# Substitutions in a minibinder against a DUF2132 domain-containing protein

The target was a DUF2132 domain-containing protein from Pseudomonadota.

Target sequence: MSAPQPKNPTHGVTLEQMLNQLVGHYGWPELGRRIQIRCFNHDPSVKSSLAFLRRTPWARQQVEDLFVALKTRPQTPAGSGVDSRPRLFAKKSS

Starting binder sequence: SPLTYKEIMSVLDDLDSILSDIYKKASKSLKKKVKKAKKAVKKVKAKRPMNRRDAENLKKLLKDVRKDVKDKEDKFILTDLIDAFEKNAFRFAN

Folding the sequences together gives this model.
């Protein structure tokens, strides 16, 4: 068998799912730098951003392109990480 | 990254579309403002390169419409489209 071929990473993925994953990976500030859309930079939320993206094919294409880039880029190897840290929501230390 | 000429034409189409949605919900006075703004969109699209004065007039008319829009989602979408237009269109205007 040949090496497996890449699947289209947008197949079966909704716009909302793409946006949720991009926000989870980049955070709003970095996402807003990569895609210059006001709603990513001013009181951002998934709901408000979807409202804009549903109306704007050019903006949707930029989101899809970034999502594809995220899913097909070489990744930092798992387990290299002195920098792997669990997420903590409300930790105080003294 | 800056928007291309094709993407700015798409922004203008999206502006025309949101203006139509606003028109359906608008008061008599806002309907007049929307009609002026839609005419200005057509005028900007009619020339290649864009006439700078026409683009400035469109910007002014869109902001005037936005002041009177009551529907939160329409106002949000219009705000974001005005921002995209302002930041990008004048690179293509004489």
């Amino acid at each position: 068998m040949s090496a497996p071929q890449p699947k289209n990473p947008t197949h079966g993925v909704t716009l909302e799912q793409m946006l949720n994953q991009l926000v989870g990976h980049y955070g709003w500030p970095e996402l807003g730098r990569r895609i210059q859309i006001r709603c990513f930079n001013h009181d951002p939320s998934v709901k408000s951003s979807l409202a804009f993206l549903r109306r704007t094919p050019w903006a949707r294409q930029q989101v899809e392109d970034l999502f594809v880039a995220l899913k097909t880029r070489p990744q930092t190897p798992a387990g290299s990480g002195v920098d792997s840290r669990p997420r903590l929501f409300a930790k105080k230390s003294s | 990254s800056p928007l291309t000429y094709k993407e700015i034409m798409s922004v203008l189409d999206d502006l025309d579309s949101i203006l139509s949605d606003i028109y359906k919900k608008a008061s008599k006075s806002l309907k007049k403002k929307v009609k002026k703004a839609k005419k200005a969109v057509k005028k900007v699209k009619a020339k290649r390169p864009m006439n700078r004065r026409d683009a400035e007039n469109l910007k002014k008319l869109l902001k005037d419409v936005r002041k009177d829009v009551k529907d939160k989602e329409d106002k949000f979408i219009l705000t974001d489209l005005i921002d995209a237009f302002e930041k990008n269109a004048f690179r293509f205007a004489n």

All structures and effects on binding were predicted computationally, not measured in a laboratory.

## 1. Position 79

Substituting T to D at position 79, in binder helix 4, was predicted to impair binding severely. T79 had rested against target R38, and although aspartate could in principle pair with arginine, the variant could not be placed reliably on the target. The starting design remained the template.

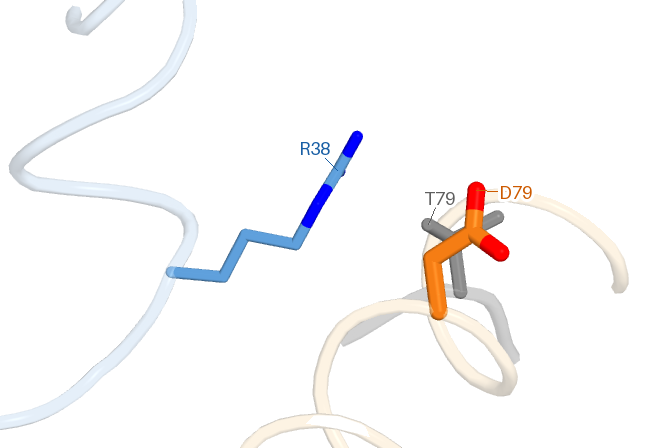
T to D at position 79 beside target R38, with the old side chain gray, the new one orange and the target blue. Dashes in these pictures mark polar contacts in a single prediction; only those that persist from model to model count as bonds in the text.

## 2. Positions 80 and 84

D to N at position 80 and A to V at position 84, both in helix 4, together scored far above the template and were carried forward. N80 kept the contact with target F52 and the hydrogen bond to the target's C39 backbone, but lost the salt bridge to R38. V84, like alanine, touched target W58 and may have covered its ring better. Neither substitution was tested alone.

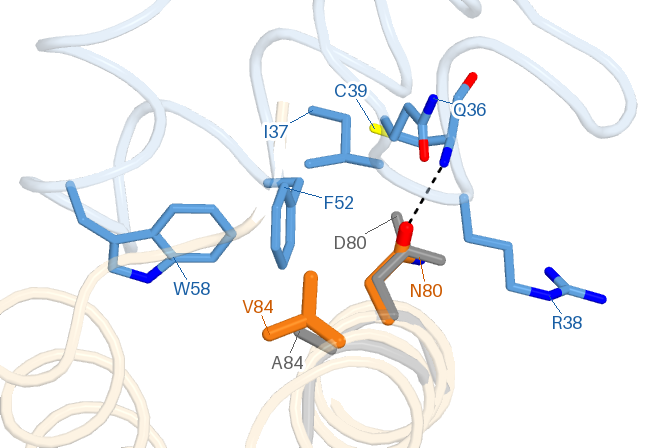
D to N at position 80 and A to V at position 84, with target R38, C39, F52 and W58.

## 3. Positions 73 and 76

The helix 4 pair of E to I at position 73 and F to V at position 76 was computed to be highly unfavorable and was dropped. I73 met target A51 more closely, but V76 only grazed target S48, whereas phenylalanine had covered both C39 and S48. Losing the aromatic ring plausibly outweighed the added contacts.

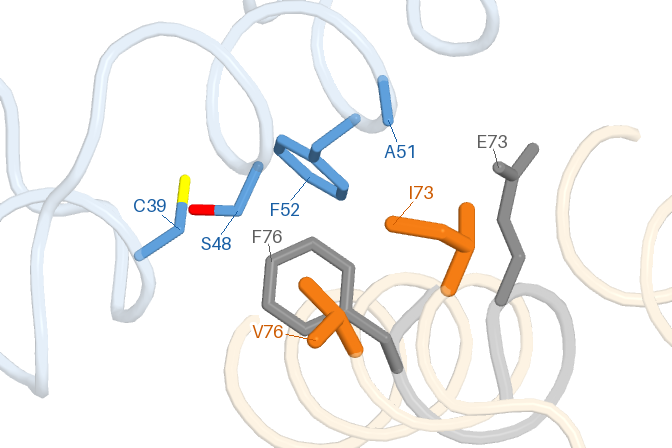
F to V at position 76 and E to I at position 73, with target C39, S48, A51 and F52.

## 4. Positions 18 and 80

For I to F at position 18, in helix 1, with N to D at position 80, the predicted effect was strongly negative. F18 made fuller contact with target R55, and D80 restored the salt bridge to target R38, so the contacts did not explain the decline. Together with variant 2, this suggested a preference for neutral N80, although F18 could also have been responsible. The template was unchanged.

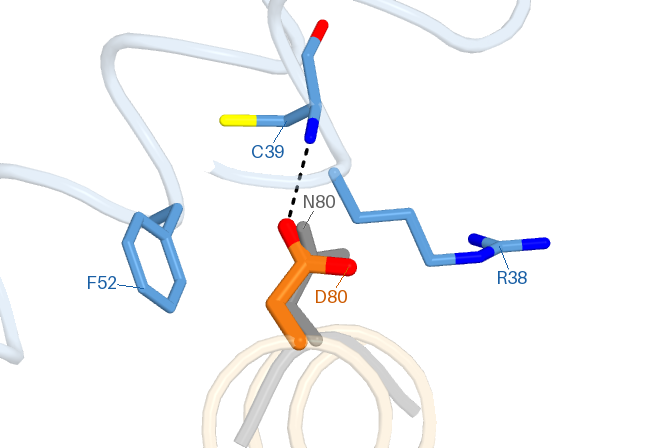
N to D at position 80, with target R38, C39 and F52.

## 5. Position 17

S to K at position 17, in helix 1, was predicted to improve binding and entered the template. Serine had only brushed target R55, whereas lysine hydrogen-bonded to its backbone, probably helped by its greater reach. Binder E73 also gained a salt bridge to R55, although binder K25 brought a like charge near that arginine.

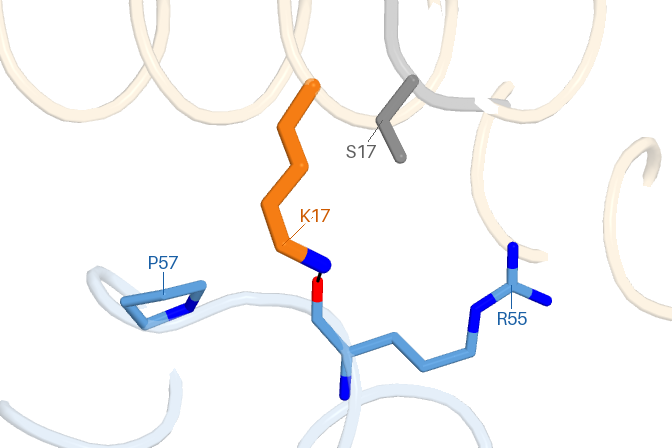
S to K at position 17, with target R55 and P57.

## 6. Positions 14 and 73

A variant combining D to M at position 14, in helix 1, and E to W at position 73 scored far below the template and was discarded. No dependable binding arrangement emerged. D14 had touched target T56 and W58 and hydrogen-bonded to the W58 backbone, while E73 had paired with target R55. The largely nonpolar replacements presumably could not maintain these polar links.

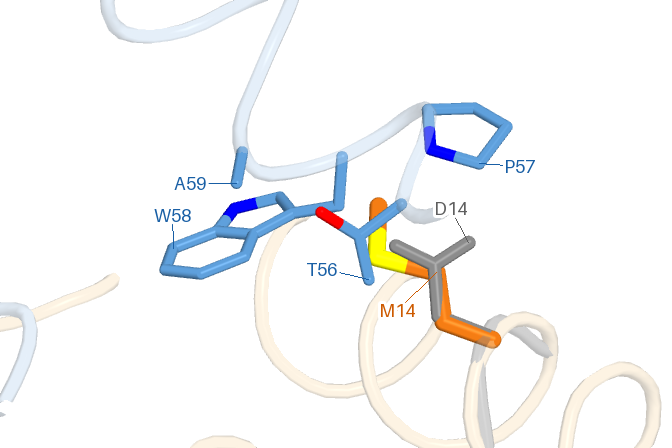
D to M at position 14, overlaid on the template's pose, with target T56, P57, W58 and A59.

## 7. Position 10

Changing S to D at position 10, in helix 1, left predicted binding essentially unchanged, and serine was kept. Both side chains lay against target W58, suggesting that this contact tolerated a small acidic residue without benefiting from it.

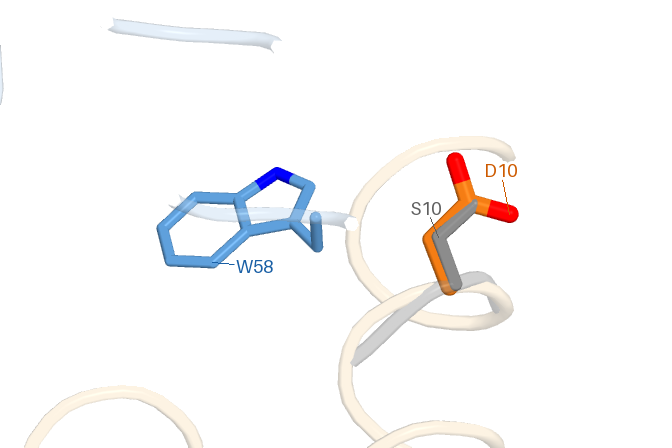
S to D at position 10, with target W58.

## 8. Position 23

Y to K at position 23, also in helix 1, was computed to be roughly neutral and was not adopted. Neither residue made a persistent contact with the target, which probably explained why exchanging a ring for a charge mattered so little.

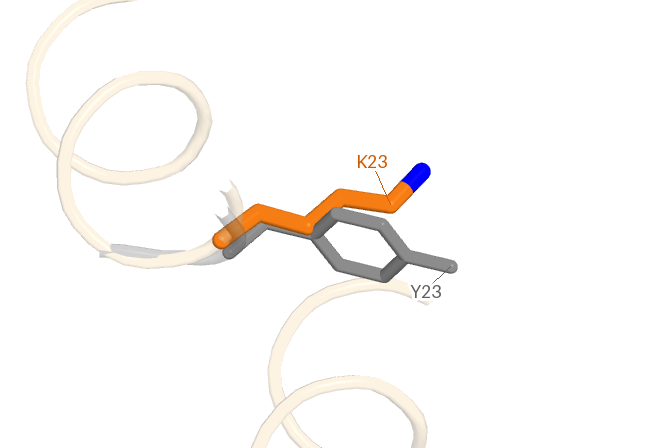
Y to K at position 23, with no target residue near enough to draw.

## 9. Positions 14 and 83

Together, D to L at position 14 and D to H at position 83 were predicted to impair binding greatly, and both aspartates were retained. The complex could not be modelled with confidence. Leucine, like methionine earlier, lacked the carboxylate suited to the target's W58 backbone, while histidine removed a helix 4 negative charge beside target R38. Either loss could have contributed.

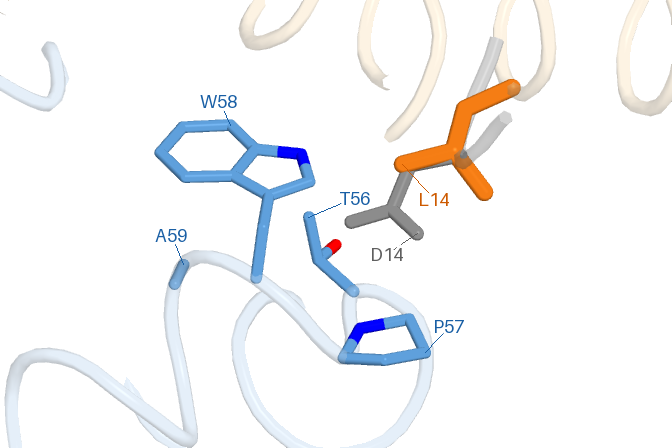
D to L at position 14, with target T56, P57, W58 and A59.

## 10. Positions 17 and 76

The predicted effect of K to R at position 17 with F to L at position 76 was large and negative, so the template stood. Binder R17 leaned on target P57 instead of bonding to the target's R55 backbone. L76 reached target S48 but not C39, echoing variant 3 and suggesting that smaller aliphatic residues could not span this patch.

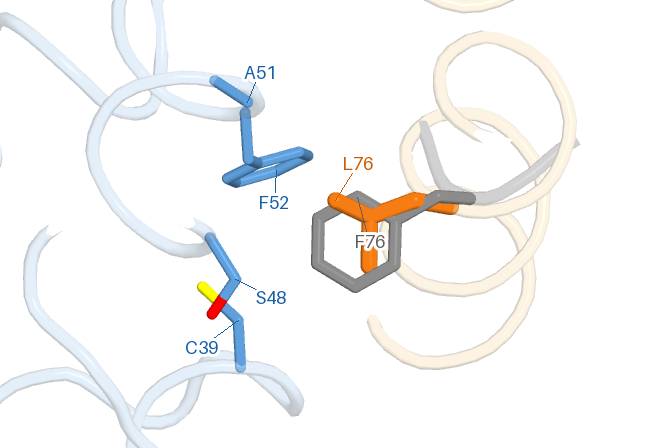
F to L at position 76, with target C39, S48, A51 and F52.

## 11. Positions 21 and 77

D to E at position 21, in helix 1, and I to N at position 77, in helix 4, were jointly computed to be very unfavorable. The binder's placement became uncertain, and the variant was set aside. D21 had formed a salt bridge with target R55, and I77 had nestled against target F52 and R55. Because glutamate preserved the charge, polar asparagine at a hydrophobic contact seemed the likelier cause.

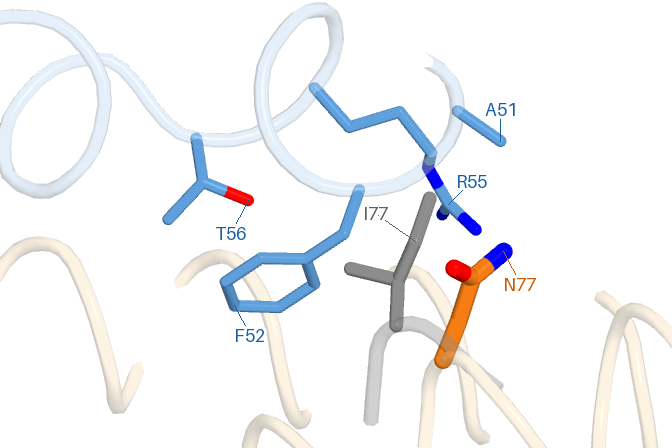
I to N at position 77, with target A51, F52, R55 and T56.

## 12. Positions 10 and 84

With S to K at position 10 and V to N at position 84, the design scored far below the template and was not kept. Both new residues still touched target W58, but binder D14 and K17 lost their hydrogen bonds to the target backbone. A polar amide may have suited the tryptophan less well than valine did, though the lysine's share was unresolved.

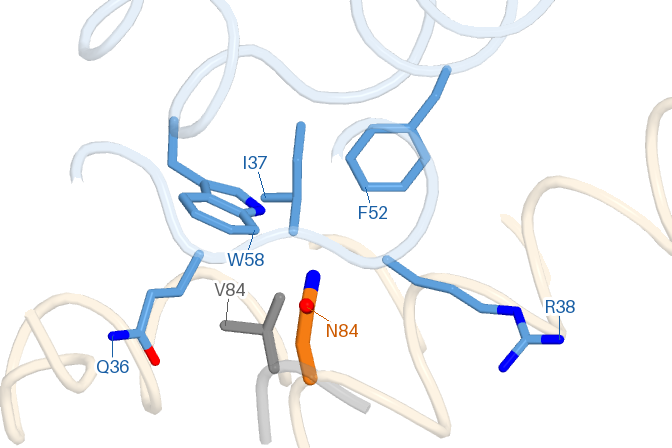
V to N at position 84, with target Q36, I37, R38, F52 and W58.

## 13. Positions 11 and 21

V to I at position 11 and D to E at position 21, both in helix 1, had a positive predicted effect and gave the new template. I11 preserved the contact with target W58, and E21 the salt bridge with target R55. An extra methylene at either site may have refined the fit. The tolerance of E21 here further implicated N77 in variant 11.

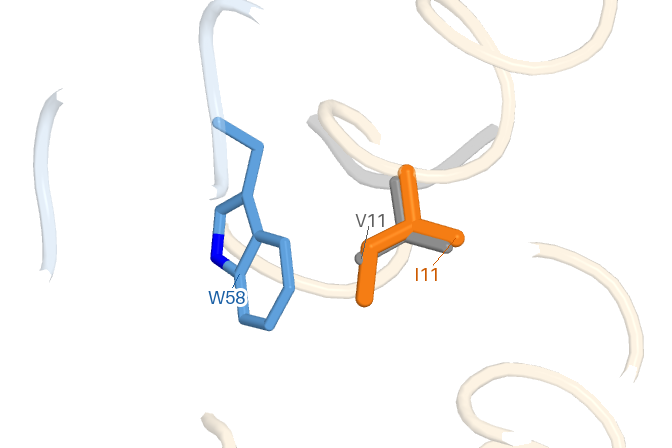
V to I at position 11, with target W58.

## 14. Positions 77 and 84

Combining I to D at position 77 with V to L at position 84 was predicted to impair binding sharply, and neither was adopted. No reliable complex was obtained. Burying a carboxylate against target F52 would probably be costly even with target R55 nearby, and leucine might have crowded target W58.

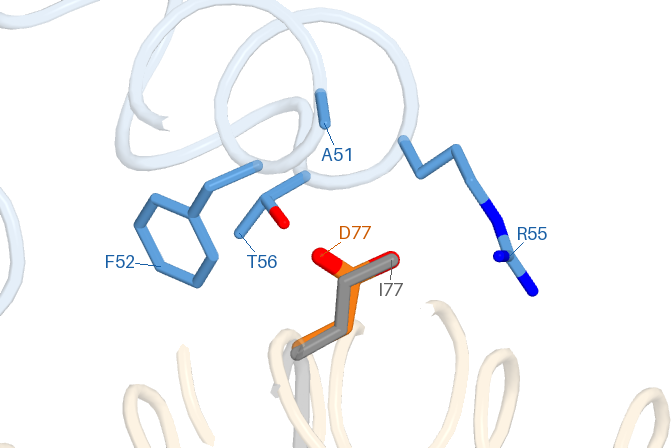
I to D at position 77, overlaid on the template's pose, with target A51, F52, R55 and T56.

## 15. Position 77

On its own, I to W at position 77 was computed to be strongly unfavorable, so isoleucine stayed. Tryptophan still contacted target F52 and R55 and added a hydrogen bond to target T56. However, binder D14 and K17 lost their hydrogen bonds to the target backbone, suggesting that the bulky ring disturbed the seating of helix 1.

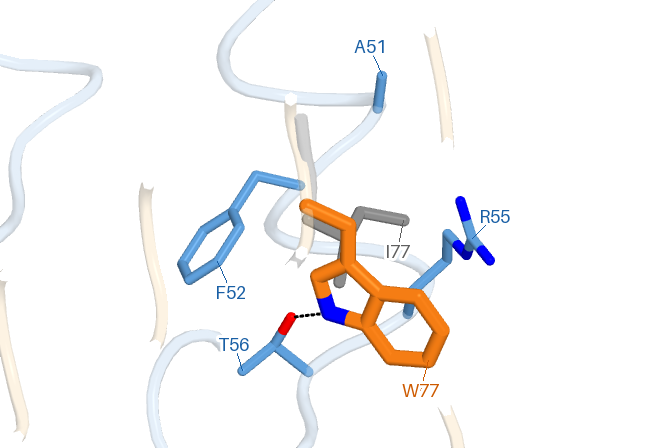
I to W at position 77, with target A51, F52, R55 and T56.

## 16. Positions 7 and 81

E to T at position 7, in helix 1, plus L to F at position 81, in helix 4, scored below the template and was not retained. T7 still touched target W58 but lacked glutamate's hydrogen bond to target Q62. F81 met target F52 and T56 as leucine had, while binder K17 lost its bond to target R55. The missing hydrogen bonds may have accounted for the decline.

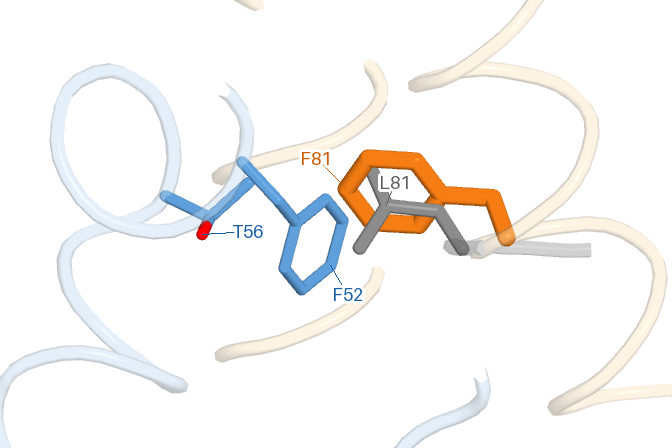
L to F at position 81, with target F52 and T56.

## Final design and target preferences

Variant 13 was the best design overall and scored far above the start, with a confidently predicted interface. It carried five substituted residues: I11, K17, E21, N80 and V84.

Final binder sequence: SPLTYKEIMSILDDLDKILSEIYKKASKSLKKKVKKAKKAVKKVKAKRPMNRRDAENLKKLLKDVRKDVKDKEDKFILTNLIDVFEKNAFRFAN

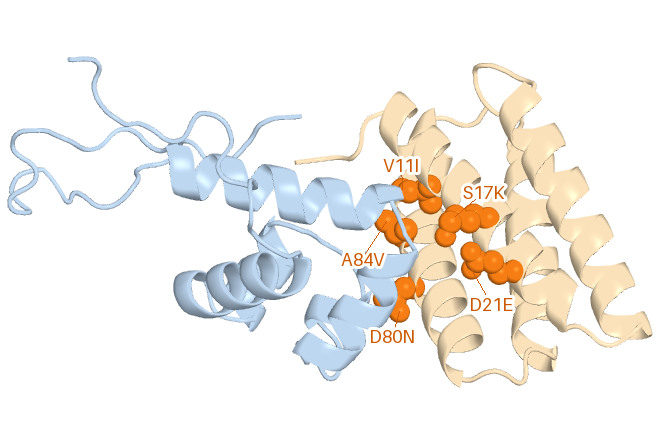
The final complex, with the target pale blue, the binder pale orange and side chains differing from the start as orange spheres.

The predictions favored a binder whose helices 1 and 4 met the target's aromatic residues with medium-sized aliphatic side chains: I11 and V84 against target W58, and I77 and L81 against target F52. Aromatic F76 spanned target C39 and S48. The favored polar contacts were hydrogen bonds to the target backbone from D14, K17 and neutral N80, one from E7 to target Q62, and salt bridges from E21, E73 and D74 to target R55.

The predictions disfavored variants with polar or oversized residues at binder position 77, hydrophobic residues at 14, smaller residues at 76, asparagine at 84, or aspartate at 79 or 80 despite the neighboring target R38. Most of these preferences were inferred from paired substitutions; only the predicted benefit of K17 and the penalties of D79 and W77 were isolated.